# Side-chain preferences of a minibinder against a putative Campylobacter transcriptional regulator

## The starting design and its site

The starting design is a 74-residue minibinder that lays a strand and a helix against its target, a putative transcriptional regulator from Campylobacter.

Target sequence: MAAEEVLDRIYEIVGVKNRNQLSQKIGKTPSTIAGWIERDKVPMDILYKIADEYNTSMDFLLDGIRKNEYKSNEVVNGYWIKKLNQKVGAGTSVDITEVDVIDEDDKFFVPATFFKTIMKNEKLRMAQVDGYSMVPMLNPDNWVIFEKTKEFKGDGLYVIMYNDNLMVKILQKTPRGNLYIKSTNKDYESFELDENTCGSCQIIGKVIKCII

Starting binder sequence: MREYDVYATSKQELIRKLEELVEELEAMGDVPPQIFIVKIRLEEGGKRRRVILLAFSRLEAIRVVRFLINQLRQ

The binder's third strand pairs with the target through backbone hydrogen bonds, which join binder R50, I52 and L54 to target D105, K107 and F109. Binder R50 also forms a salt bridge with target D106, while binder V51, I52 and L54 rest against target W80, F108 and I211, respectively. From the binder's second helix, E60 meets target P111 and T113, V64 meets target F109, and F67 covers target V76 and F109. In the binder's loops, P33 touches target M44 and Y48, and F56 touches target F114.

All structures and outcomes here are computed, with a model's assessment of the interface standing in for an assay. Each variant is compared with its parent, the best design up to that point, and edits always refer to the binder.

## The second helix and the loop at position 30

The first variant, L59Y, replaces a helix leucine that only grazes target Y70. Predicted binding is essentially unchanged, and the leucine stays. The tyrosine lies against target I65 and the binder shifts on the target, apparently without net benefit.

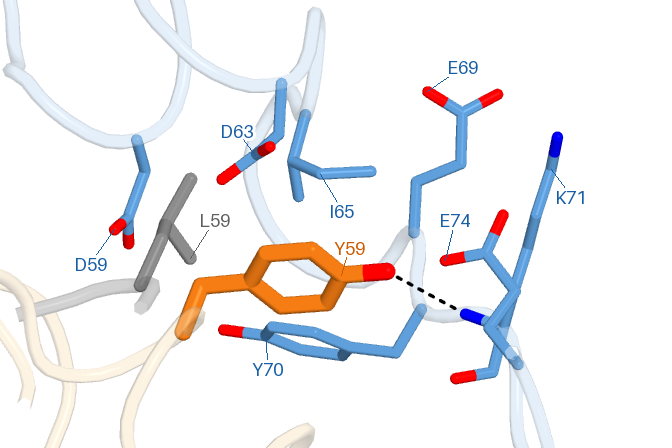
The L59Y edit, with the old side chain in gray, the new one in orange, and target residues including I65 and Y70 in blue. The close-ups each come from a single predicted structure, whose polar contacts are dashed; the text counts only contacts that most of the models share.

D30Y alters a loop aspartate that has no stable contact with the target. Predicted binding is improved, and this variant becomes the parent. The tyrosine lies against target M58, D59, L62 and D63 and forms a hydrogen bond with the last, which binder P33 now touches too. This patch mixes hydrophobic and acidic residues, so an aromatic ring with a hydroxyl probably suits it better than another negative charge.

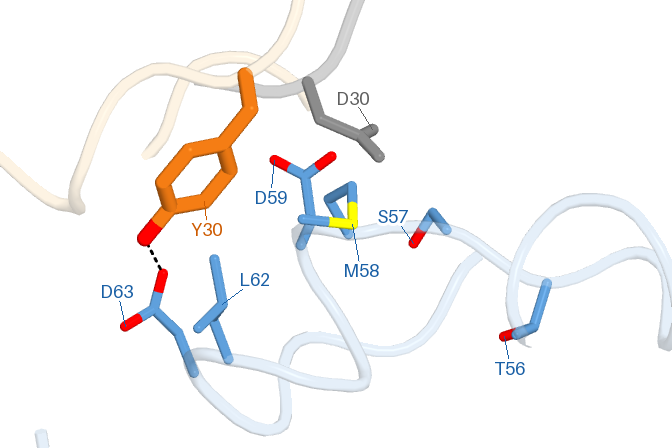
D30Y beside target M58, D59, L62 and D63.

In E60N, the edited helix glutamate is the one that rests on target P111 and hydrogen-bonds to target T113. The edit is expected to reduce affinity sharply and is discarded. The binder can no longer be placed reliably, so the asparagine's contacts are unknown. A shorter, neutral side chain may be unable to maintain the bond to T113.

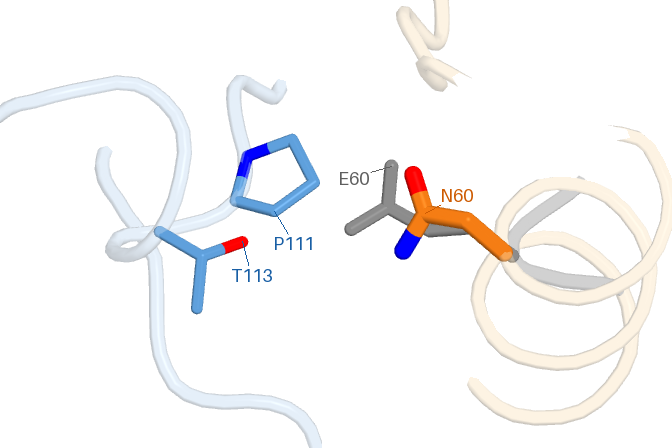
E60N with target P111 and T113.

Y30P exchanges the tyrosine lying across target M58, D59, L62 and D63 for proline. This is predicted to be harmful, so the parent keeps Y30. Proline reaches only target L62, while binder P33 loses target D63 and binder F56 loses target P111. The small ring covers less of the patch, and its constraint on the backbone may also reshape the loop.

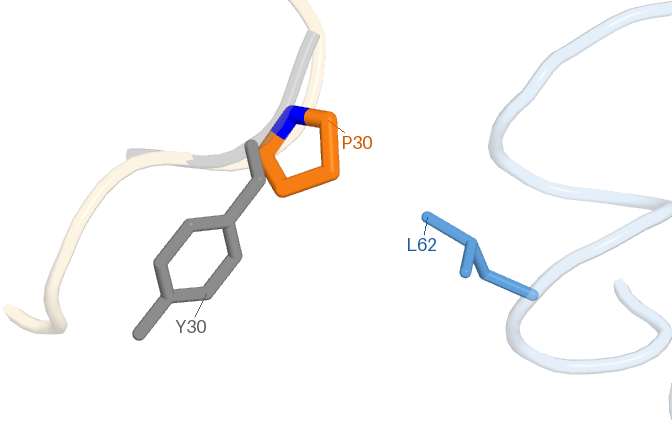
Y30P near target L62, with the old binder superimposed on the new pose.

## The paired strand, with loop and helix partners

R50K+F67S edits both the arginine bridged to target D106 and the phenylalanine that, in this parent, contacts target V75, V76 and F109. Predicted binding is reduced, and neither edit is kept. The lysine retains the backbone bond to target D105 but loses the salt bridge and the backbone bond to target K107. The serine touches only target V76, although binder F56 gains target V110. Weaker strand pairing, lost hydrophobic contact or both could be responsible.

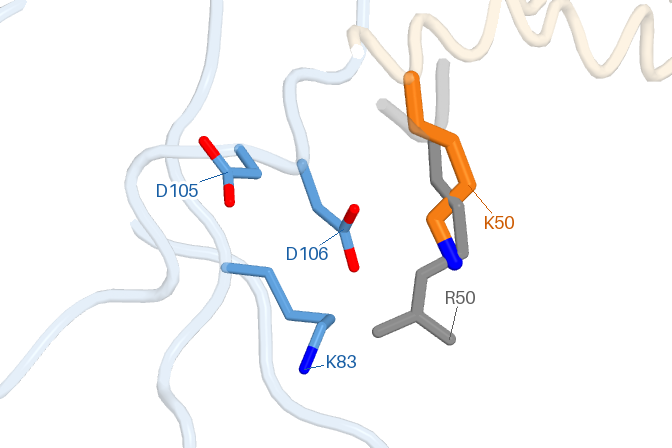
R50K with target K83, D105 and D106.

P33Y+R50H changes the same arginine together with the loop proline that touches target D63. The pair is expected to reduce affinity, and the parent stands. Histidine preserves the backbone pairing but offers target D106 a hydrogen bond in place of a salt bridge. The new tyrosine finds no lasting partner, and binder Y30 loses target D59 and D63. Histidine's weaker charge is one plausible cause, and a disturbed loop is another.

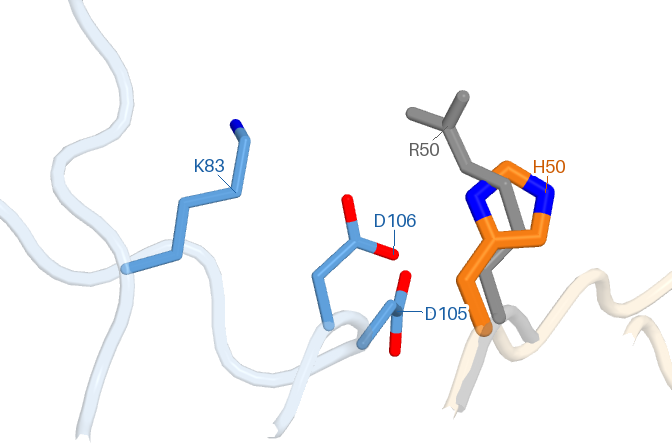
R50H alongside target K83, D105 and D106.

Y30F+R58E removes the hydroxyl from the tyrosine bonded to target D63 and reverses the charge of a helix arginine paired with target D59. Predicted binding is greatly reduced, and both edits are dropped. The phenylalanine relocates to target Y48, A51 and D52, still touching target M58, with backbone hydrogen bonds to target N55 and T56. The glutamate forms a salt bridge with target K67, which binder M28 and I62 also contact. These new interactions seem a poor substitute for the old ones, though the loss cannot be assigned to either edit alone.

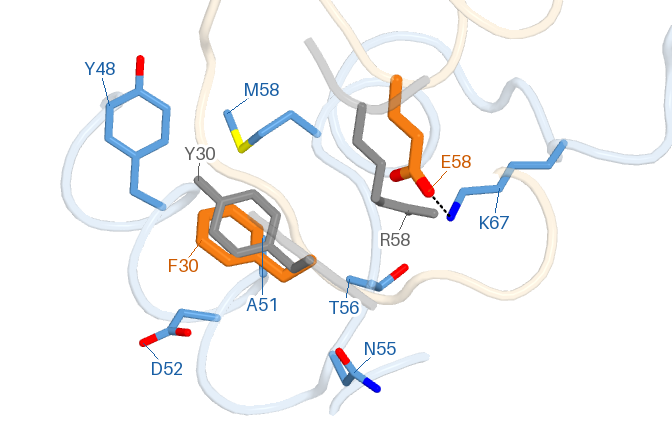
Y30F+R58E among target Y48, A51, D52, M58 and K67.

## The surface around target F114

F56S trims a loop phenylalanine that sits against target P111 and F114. The edit is predicted to be helpful and is carried forward. Serine still touches target F114, and binder I35 now reaches that residue as well. Removing the bulky ring may let the neighboring binder surface settle closer.

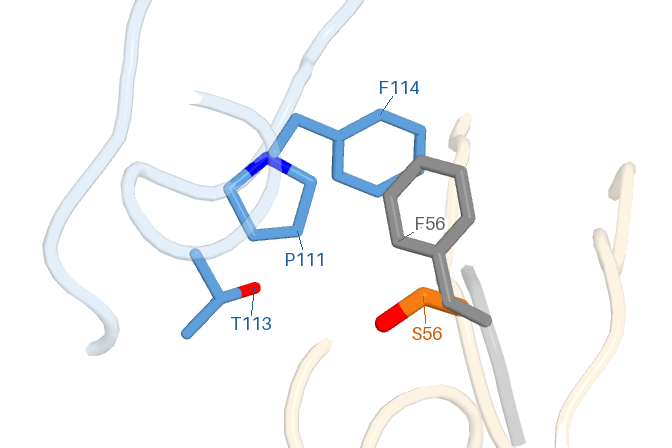
F56S with target P111, T113 and F114.

S56T adds a methyl group to that serine beside target F114. Predicted binding is reduced, so serine remains. Threonine keeps the same contact, and binder E60 gains packing against target T113, so the contacts do not account for the loss. A branched side chain may fit the loop's geometry less well.

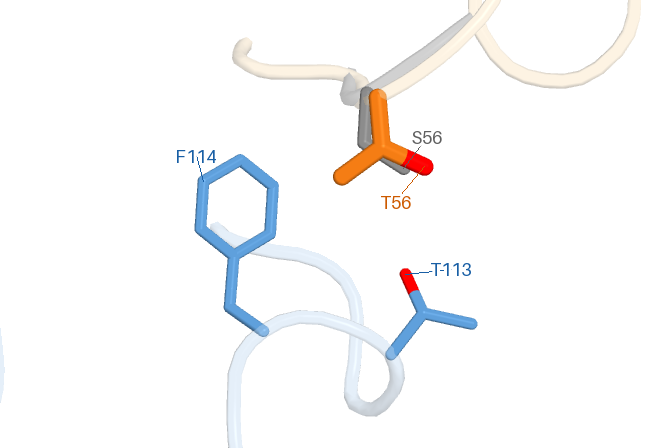
S56T next to target T113 and F114.

R48N+L54W changes two strand residues: an arginine that brushes target D105, and a leucine that contacts target V110, F114 and I211. A large reduction in affinity is expected, and the variant is set aside. The asparagine is as peripheral as the arginine was. Tryptophan keeps the backbone bond to target F109 and still meets target V110 and I211, but trades target F114 for F108, M126 and W143. Elsewhere, binder R66 loses its packing against target Y70. The large indole may wedge the interface out of position, although it is not tested alone.

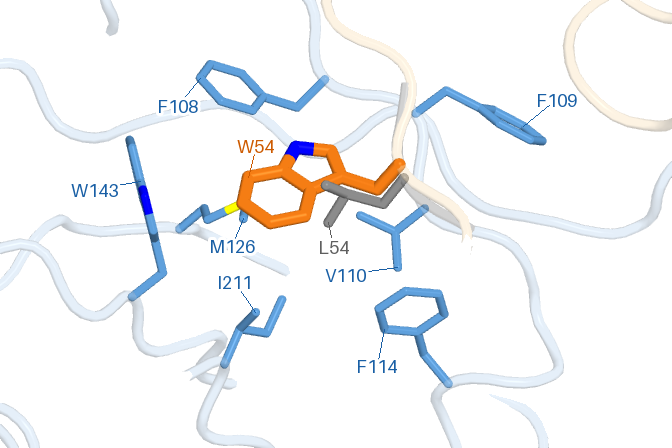
L54W among target F108, V110, F114, M126, W143 and I211.

## Along the second helix and across to the strand

N70R lengthens a binder residue that hydrogen-bonds to the backbone of target S72. The edit is predicted to be harmless but brings no clear gain, and it is not kept. Arginine instead lies against target E74 and bonds to its backbone, apparently an even exchange.

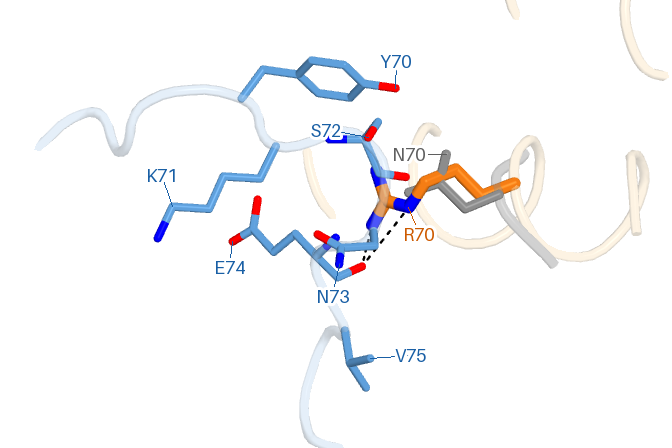
N70R near target S72, N73, E74 and V75.

N70H places a histidine at the same position, opposite target S72. Again predicted binding is about the same, and the asparagine stays. Histidine preserves the hydrogen bond and adds contact with target S72 and N73. This target loop seems to accept several kinds of hydrogen-bond donor.

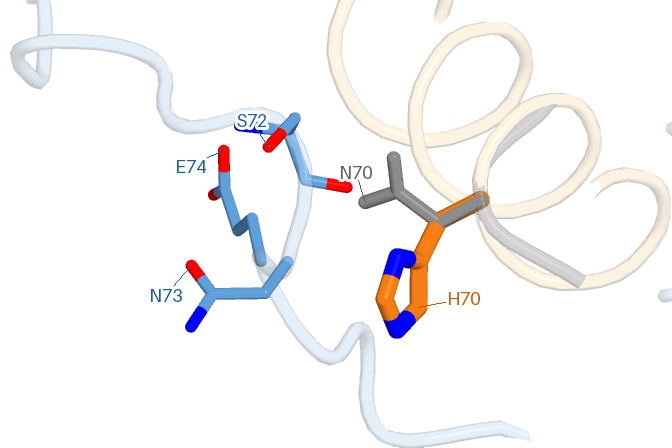
N70H with target S72, N73 and E74.

L59V shortens the leucine that, in the current parent, touches target D59 and I65. Expected affinity hardly moves, leaving the parent in place. Valine reaches both of the same residues. Together with L59Y, this suggests that side-chain size matters little here.

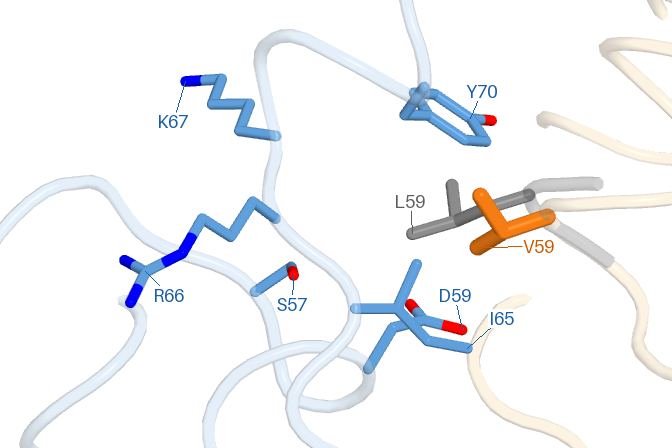
L59V beside target D59, I65 and Y70.

R58E+R63Q replaces two helix arginines, the first bridged to target D59 and the second lying against target N68 and Y70. The combination is predicted to be harmful and is not retained. The glutamate has no stable partner, and the glutamine only skims target E74 and V76. The binder shifts, and its Y30 loses target M58, D59 and L62. Repulsion from target D59 would fit both variants containing R58E, but neither isolates that edit.

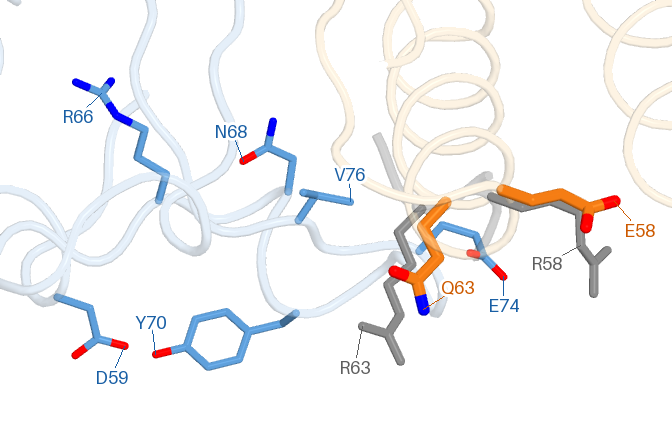
R58E+R63Q with target D59, N68, Y70, E74 and V76.

I52T+L68Y edits a strand isoleucine that rests on target F108 and a helix leucine with no consistent target contact. Together the edits are expected to enhance affinity, and both are kept. Threonine maintains the contact with target F108 and the backbone bonds to target K107 and F109, while the tyrosine reaches target W80. Binder E60 gains packing against target T113, whereas binder I35, L54 and N70 lose their respective contacts with target F114, V110 and S72. The new aromatic contact is a plausible source of the gain, but the two edits cannot be separated.

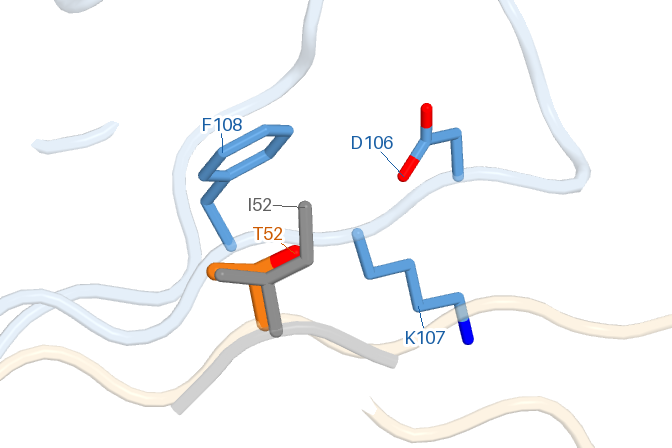
I52T with target D106, K107 and F108.

## The interface as a whole

The best design carries D30Y+I52T+F56S+L68Y. Its predicted binding is greatly improved over the start, and its interface is modelled with confidence.

Final binder sequence: MREYDVYATSKQELIRKLEELVEELEAMGYVPPQIFIVKIRLEEGGKRRRVTLLASSRLEAIRVVRFYINQLRQ

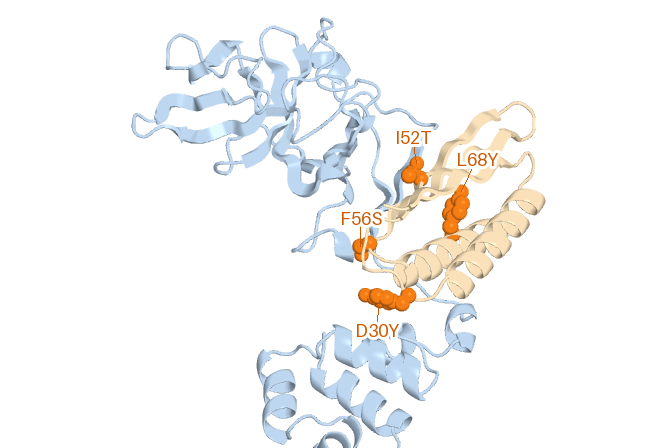
The final complex, with the target in pale blue, the binder in pale orange and the side chains that differ from the start as orange spheres.

The predictions favor a binder whose strand pairs with target D105, K107 and F109. Along that strand, the preferred design has arginine at position 50 facing target D106 and a medium-sized hydrophobic residue, leucine, at 54 against target F114 and I211. On the binder's helix, the clearest requirement is glutamate at 60 for target T113. Arginine at 58 for target D59 and phenylalanine at 67 over target V76 and F109 are supported only by paired edits, as is the combination of threonine at 52 with tyrosine at 68 against target W80.

In the binder's loops, the predictions favor a small serine at 56 beside target F114 and tyrosine at 30 against target M58 and L62. That ring's packing persists in the final model, while its hydrogen bond to target D63 does not. Binder positions 59 and 70 tolerate the substitutions tried. The predictions argue against asparagine at 60, aspartate or proline at 30, and phenylalanine or threonine at 56. With less certainty, they also disfavor tryptophan at 54, a negative charge at 58, serine at 67 and replacement of the arginine at 50.